Student: The target is a bacterial protein containing a methylated-DNA-[protein]-cysteine S-methyltransferase DNA binding domain: MSGPLYESIYRLVRQVPPGKVVTYGQVARVVGGCSARMVGFAMAALQEGMNVPWQRVINAKGRISPHGFGYGSALQKQLLEEEGIIFRPDGSIDFDVYGWLPAESFYREE

The starting binder is a nanobody, numbered sequentially rather than by an antibody scheme: QVQLVESGGGVVQPGRSLRLSCAASGFTISEAINGWYRQAPGKQRELVASIDSDGDTINYADSVKGRFTISRDNSKNTMYLQMNSLKPEDTAVYYCATGRFDDETEDLTMHWGQGTQVTVSS

Structure prediction before any mutation:
Amino acid sequence: MSGPLYESIYRLVRQVPPGKVVTYGQVARVVGGCSARMVGFAMAALQEGMNVPWQRVINAKGRISPHGFGYGSALQKQLLEEEGIIFRPDGSIDFDVYGWLPAESFYREE
Amino acid sequence: QVQLVESGGGVVQPGRSLRLSCAASGFTISEAINGWYRQAPGKQRELVASIDSDGDTINYADSVKGRFTISRDNSKNTMYLQMNSLKPEDTAVYYCATGRFDDETEDLTMHWGQGTQVTVSS
């Protein structure tokens, strides 16, 4: 199936709630031992039935990655809008409103 | 421009083998994640096998593990899927694909080949 690092990435992404987003870099920092690039590759390697909400992972500029992916950016945008996300006119997402804070469930400073 | 060209598909009897090839141009396959996907009629496209840019991280769908082997030849900018012990449920259009990631923007871009038909029937 997928390697242990990919499974760690998928496990974290599954925890992102509807209507919230994370960046590839944020996922990498929480998982540790991987780069944003490796998170991107893990998203590309998703298999059916894994129930990973890939649509909630966006780029460093707060945008959906352009084109090229078999589903297209239109599907990702549609899925996020159905979850309640409102895009700015320039296509970016307000992280103050929609950004997810993964540290509470995984990492406690206390 | 990025181009992926599959070859090696065909009609075979159950239990036989096929080897698919995917010749890439316009990018270097060792800098991307590469994979084979398949789509049977009425089903969603599914990942069959992938090989990460480091060449060591390889993933297989459970349904093909032990029967299929993904590999690549960086000097020919080509990747392969060796399909052994083929079963009727392996019948699908097989696509090679590549995922390129821009480290600064975090943009993931997927490119797809046109597909090659594999039919396994008695």

Where do they meet?

Tutor: The nanobody covers the target's helix from A36 to A45. Binder I33, D52 and S53 surround target F41, while CDR3 reaches target Y24, R37 and the loop around A60. All structures and effects here come from computation, with nothing measured experimentally.

Student: What does F101->M do in CDR3?

Tutor: Predicted affinity rises, making this design the current lead. Methionine keeps the ring's contacts with target Y24, A36 and R37, but loses G40 and a backbone hydrogen bond to R37. The pose shifts, bringing binder I33 against target R37 and M38, and binder Y37 against target F41, at the cost of some other contacts. A flexible side chain may let the nanobody settle better.

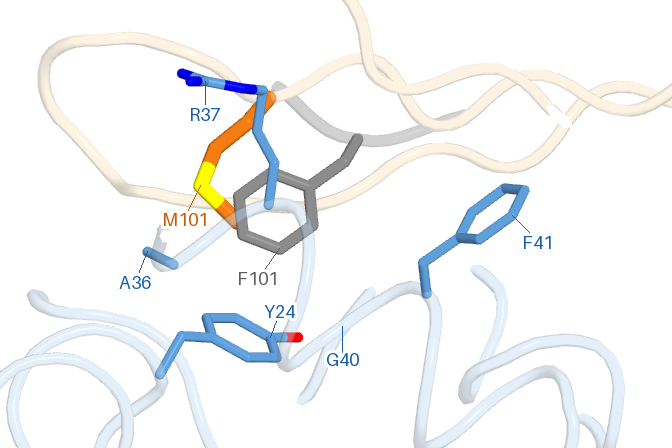
F101->M beside target Y24, A36 and R37, with the old side chain gray, the new one orange and target residues blue. The close-ups each come from a single predicted structure, whose polar contacts are dashed; a bond that most other predictions lack is treated as absent in the text.

Student: And S53->T in CDR2?

Tutor: Computed binding stays about level, so serine remains. Both hydroxyls can hydrogen-bond to target R37, and threonine's added contact with that arginine brings no evident benefit.

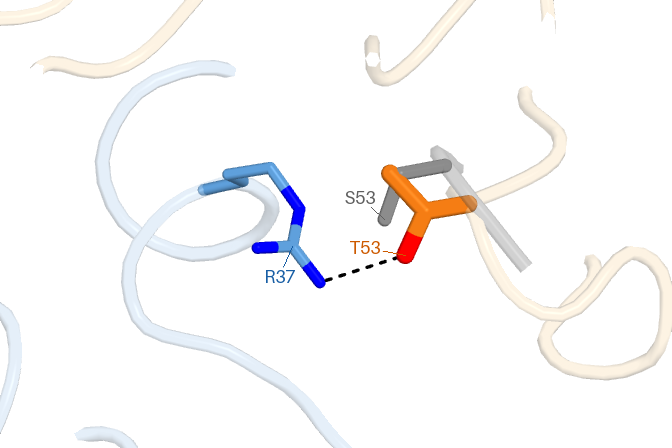
S53->T next to target R37.

Student: How does E106->N fare in CDR3?

Tutor: Predicted affinity hardly moves, and E106 stays. Glutamate lies against target Y24 and A60 and hydrogen-bonds to the G25 backbone, whereas asparagine only grazes the area. Binder T105 also loses its hold on target A60 and K61. The contacts don't explain why these losses are tolerated.

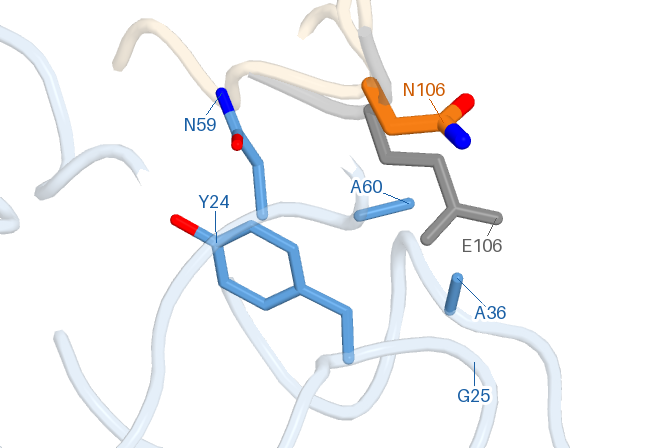
E106->N near target Y24, G25, N59 and A60.

Student: What about I33->V + D107->H?

Tutor: The pair is expected to help, and both enter the current lead. In CDR1, the smaller valine keeps target R37 and F41 but leaves M38. In CDR3, histidine stays against target P66 without aspartate's hydrogen bond to target N59. Elsewhere, binder D103 gains a salt bridge to target R37, and binder D52 and L108 reach target M38 and Y24, respectively. Neither replacement can be credited alone.

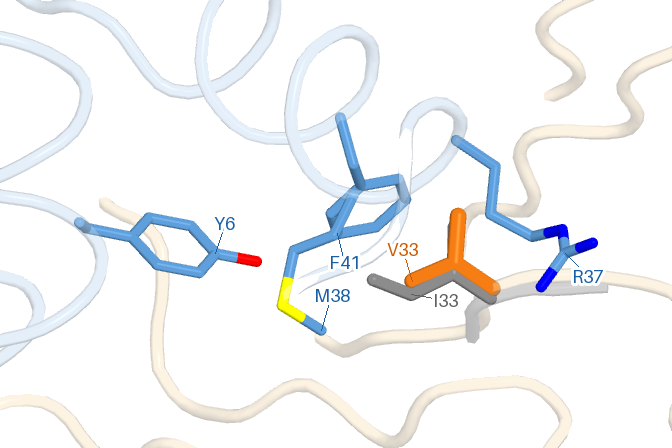
I33->V among target R37, M38 and F41.

Student: What happens with V33->Y + T105->M?

Tutor: Computed binding goes down sharply, and the pair is dropped. Tyrosine keeps target F41 but trades R37 for A44 as the pose shifts, and framework Q44 loses target Q47 and E48. In CDR3, methionine only brushes target N59 and K61, without T105's backbone hydrogen bond to target A60. The ring may be too bulky, though either replacement could be responsible.

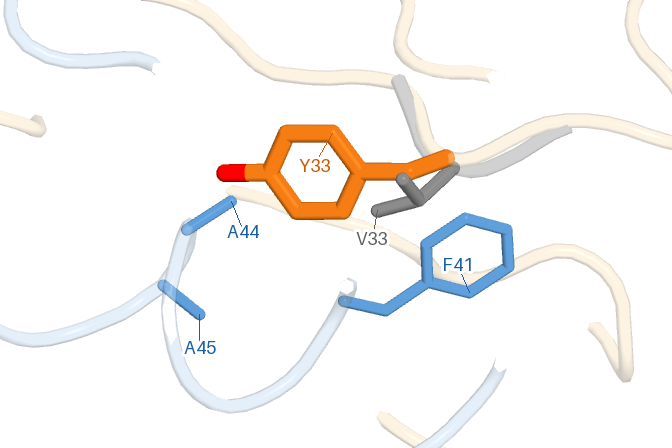
V33->Y with target F41, A44 and A45, the old binder laid onto the new pose.

Student: And N34->L in CDR1?

Tutor: It is expected to hurt, so N34 stays. Either residue scarcely reaches target F41, yet binder H107 loses target P66, and binder L108 loses target Y24 and F69. The effect is probably indirect, perhaps through how the binder's loops are supported.

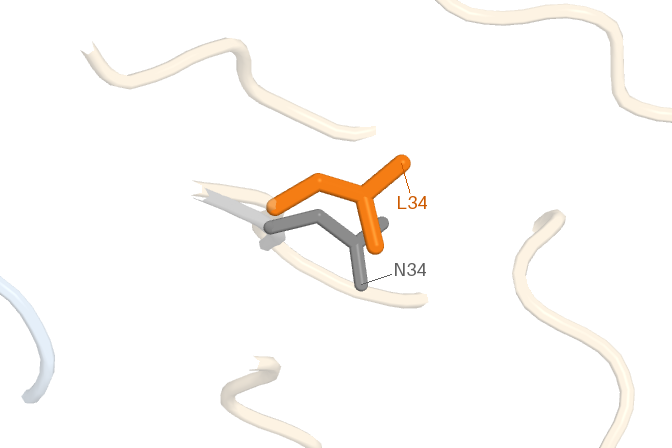
N34->L, with no target residue close enough to draw.

Student: What does L108->F do in CDR3?

Tutor: This design is expected to be a stronger binder and becomes the current lead. Phenylalanine retains leucine's contacts with target Y24, G40 and F69, and adds R37 and F41. Because glycine has no side chain, the target helix probably offers a hollow at G40, which a broad ring can fill while meeting the surrounding aromatics.

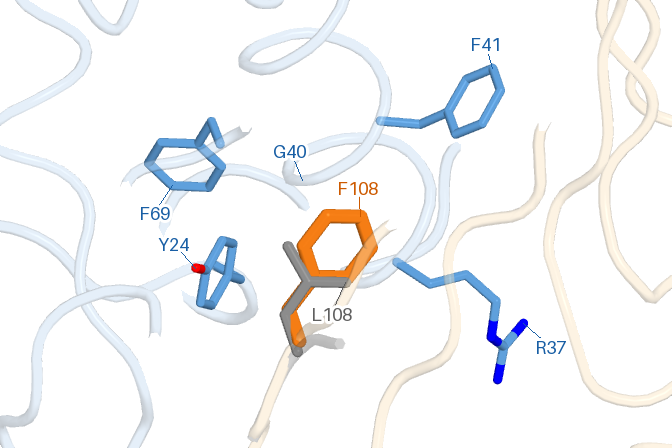
L108->F amid target Y24, R37, G40, F41 and F69.

Student: How about V33->W on that background?

Tutor: Predicted affinity falls steeply, and valine stays. In the current lead it touches target R37, M38 and F41, while tryptophan sits farther along the helix, at F41, A44 and A45. The pose shifts, separating binder Y37 from target F41 and A45, and binder Q44 from target Q47. The large ring seems to pry the framework away.

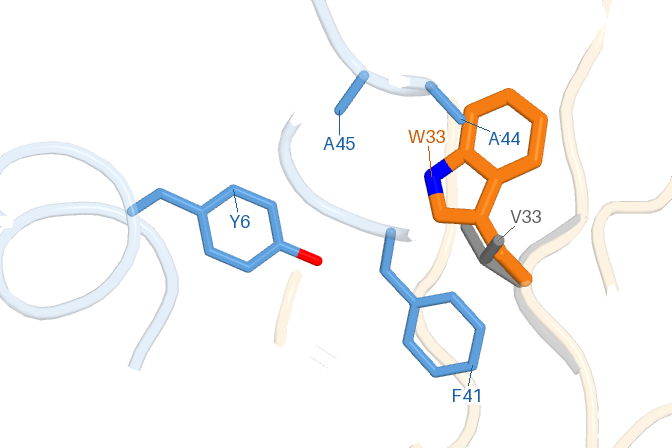
V33->W with target F41, A44 and A45, the old binder superimposed on the new pose.

Student: And T57->Q + F108->Y?

Tutor: That design is less likely to bind, by the model, and is set aside. In CDR2, glutamine keeps target M38 and adds L5. Tyrosine hydrogen-bonds to the backbone of target R37 and F41 but gives up close packing with F41 and F69, and binder D52 loses its salt bridge to target R37. A hydroxyl may suit this largely nonpolar spot poorly, although its effect isn't isolated.

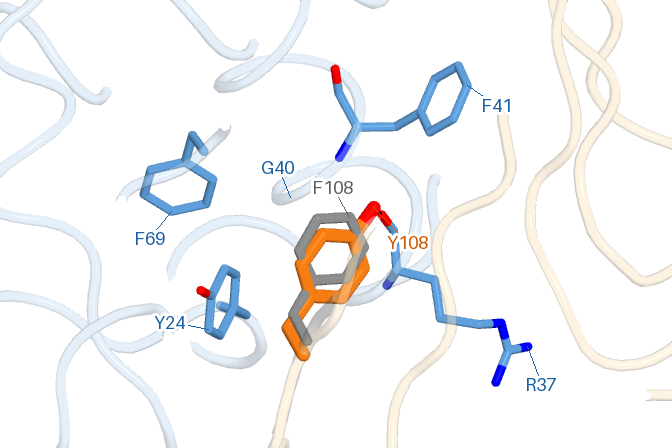
F108->Y among target Y24, R37, G40, F41 and F69.

Student: What comes of V33->F?

Tutor: It is expected to be a much weaker binder, so the current lead stands. Phenylalanine leaves target R37 and M38 for A44 and A45, keeping F41. The pose moves again, and binder Y37 and Q44 lose packing against the target. Since this ring has no polar group, bulk is the likely problem shared by the aromatics here.

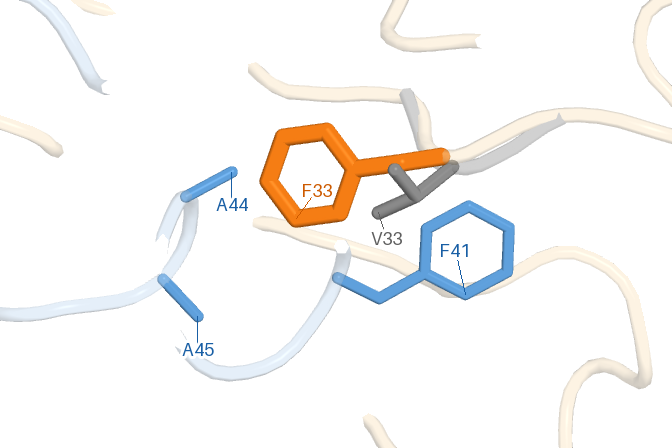
V33->F with target F41, A44 and A45, the old binder overlaid on the new pose.

Student: What about E106->V?

Tutor: Computed binding goes down, and glutamate is kept. Valine rests against target N59, A60 and K61, but cannot reproduce the hydrogen bonds to the backbone of target Y24, G25 and A60. Binder D52 and D103 also lose their salt bridges to target R37. Given that asparagine is tolerated in an earlier design, polarity may matter more here than charge.

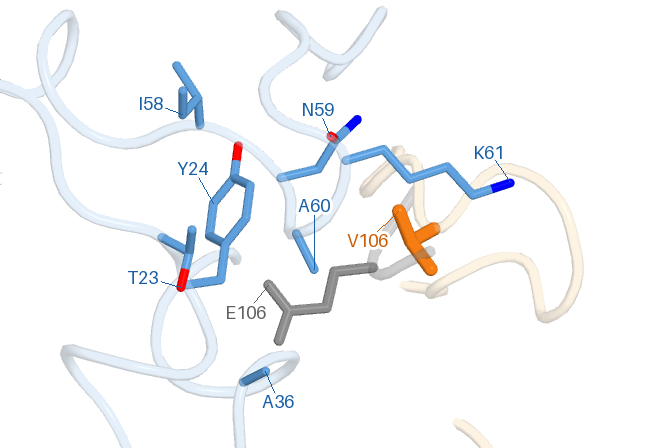
E106->V near target Y24, N59, A60 and K61.

Student: And N59->F, in the binder's CDR2?

Tutor: Expected binding is about the same, so asparagine remains. The ring loses a hydrogen bond to the target's G3 backbone, keeps Y6 and spreads over S2 and G3. The added surface may just offset the lost bond.

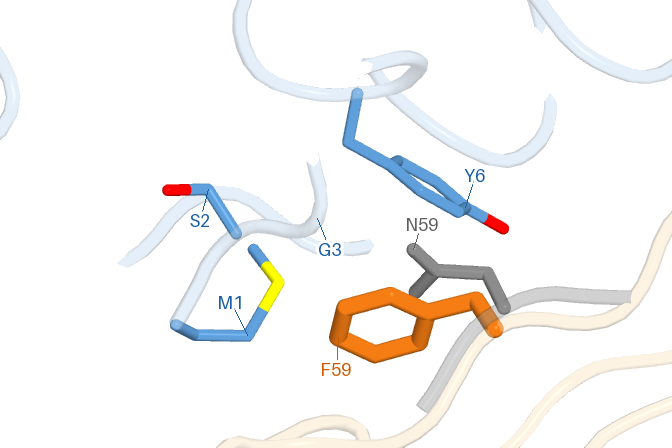
Binder N59->F beside target S2, G3 and Y6.

Student: What does E104->A do in CDR3?

Tutor: It leaves predicted affinity essentially unchanged and isn't carried forward. Both residues merely skim target A60, which suggests this side chain contributes little to the interface.

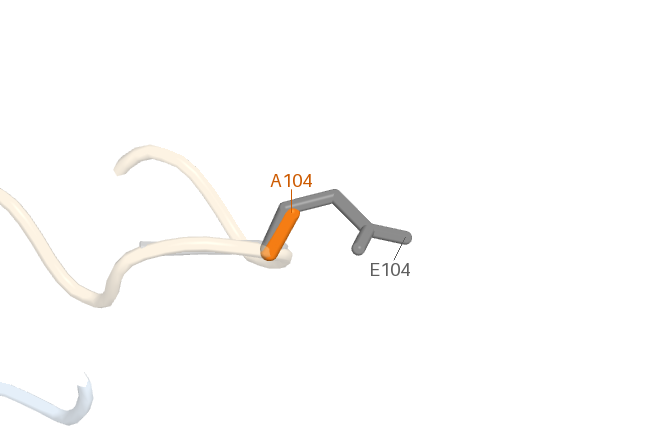
E104->A, with no target residue near enough to show.

Student: How does M101->F + E106->D turn out?

Tutor: Together they are expected to hurt, and neither is kept. Phenylalanine touches target Y24, A36 and R37, as methionine does. Aspartate contacts target N59 and K61 and appears too short for glutamate's bonds to the Y24 and G25 backbone. Binder D103 and T105 also lose their bonds to target R37 and A60, respectively. Since the pair reverses an earlier favorable replacement, aspartate can't take the blame alone.

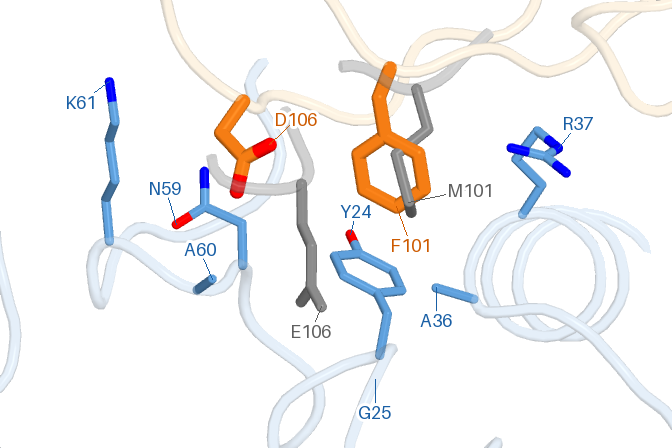
M101->F + E106->D with target Y24, G25, R37, N59 and K61.

Student: What about G35->N in CDR1?

Tutor: By the model, this design is far less likely to bind, so glycine stays. Asparagine presses against target F41, which glycine hardly touches. Meanwhile binder Y37 loses that ring, binder Q44 loses packing with target Q47, and binder S50 loses its hydrogen bond to target Y6. Glycine probably leaves room that F41 needs.

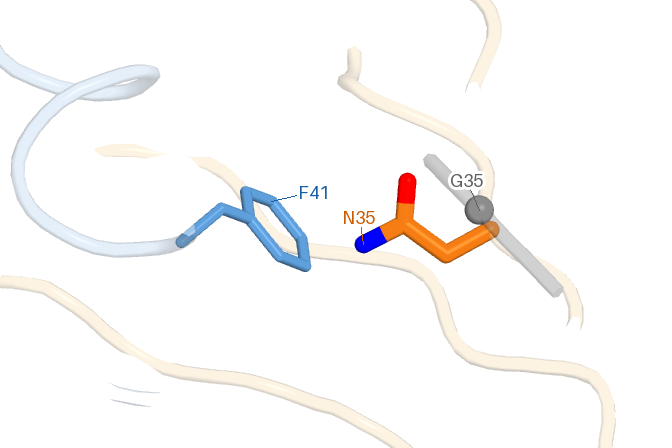
G35->N next to target F41.

Student: And E31->D + S53->R?

Tutor: Computed binding holds roughly steady, and the current lead is unchanged. In CDR1, E31 only grazes target R37, and aspartate has no lasting contact. The new arginine stays against R37 but swaps serine's hydrogen bond for a nearby like charge. That looks unfavorable, and the contacts don't show why it is tolerated.

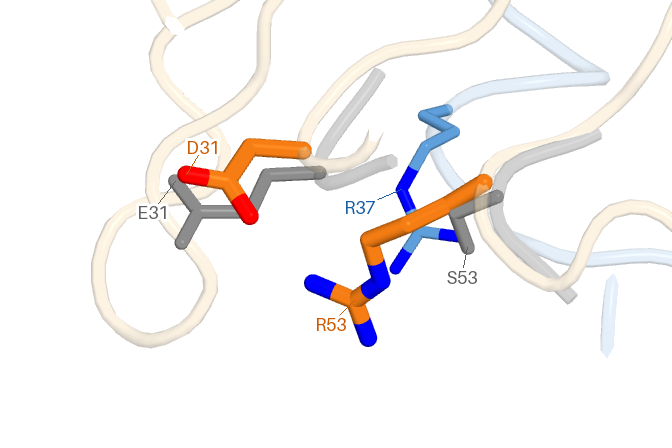
E31->D + S53->R around target R37.

Student: What happens with D52->L in CDR2?

Tutor: It is expected to make little difference, so aspartate remains. Leucine keeps target M38 but forfeits a hydrogen bond to S35 and the salt bridge to R37. New hydrogen bonds from binder E31 to target R37 and binder D62 to target S2 may compensate.

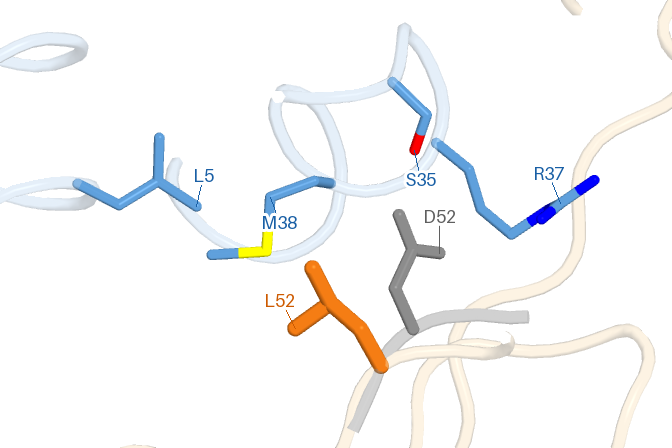
D52->L near target S35, R37 and M38.

Student: Which design is best overall?

Tutor: The one carrying I33->V + F101->M + D107->H + L108->F. It is expected to be a much stronger binder than the start, and its interface is predicted with confidence: QVQLVESGGGVVQPGRSLRLSCAASGFTISEAVNGWYRQAPGKQRELVASIDSDGDTINYADSVKGRFTISRDNSKNTMYLQMNSLKPEDTAVYYCATGRMDDETEHFTMHWGQGTQVTVSS

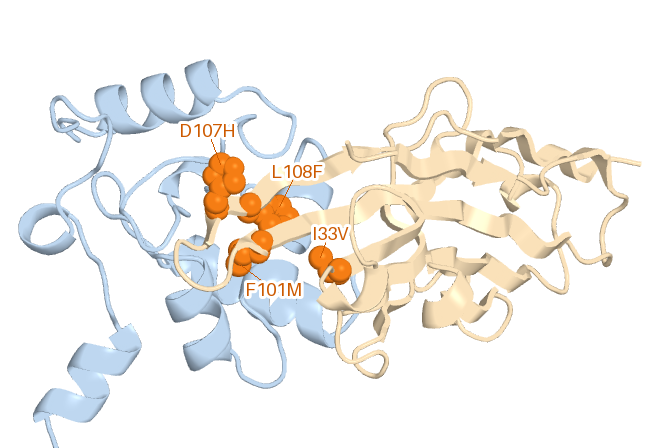
The whole final complex, with the target pale blue, the binder pale orange and side chains that differ from the start as orange spheres.

Student: So what does this target want from a binder?

Tutor: The predictions favor a close nonpolar fit around the target's helix from A36 to A45. In CDR3, that means flexible M101 against target Y24, A36 and R37, and the plain aromatic ring of F108 over target G40, reaching F41 and F69. In CDR1, they favor compact V33 and G35, which appear to leave target F41 room to meet framework Y37, with binder Q44 reaching target Q47 and E48.

Around this core, binder D52, S53 and D103 offer polar partners to target R37, though the charge at 52 seems dispensable. Binder position 106 suits a polar residue, with glutamate reaching the backbone of target Y24, G25 and A60. Binder positions 31, 53, 59 and 104 tolerate the replacements tried, without gain.

Above all, the predictions argue against aromatic bulk at binder position 33 and filling the space at 35 with asparagine. They also disfavor leucine at 34, valine at 106 and, less certainly, tyrosine at 108.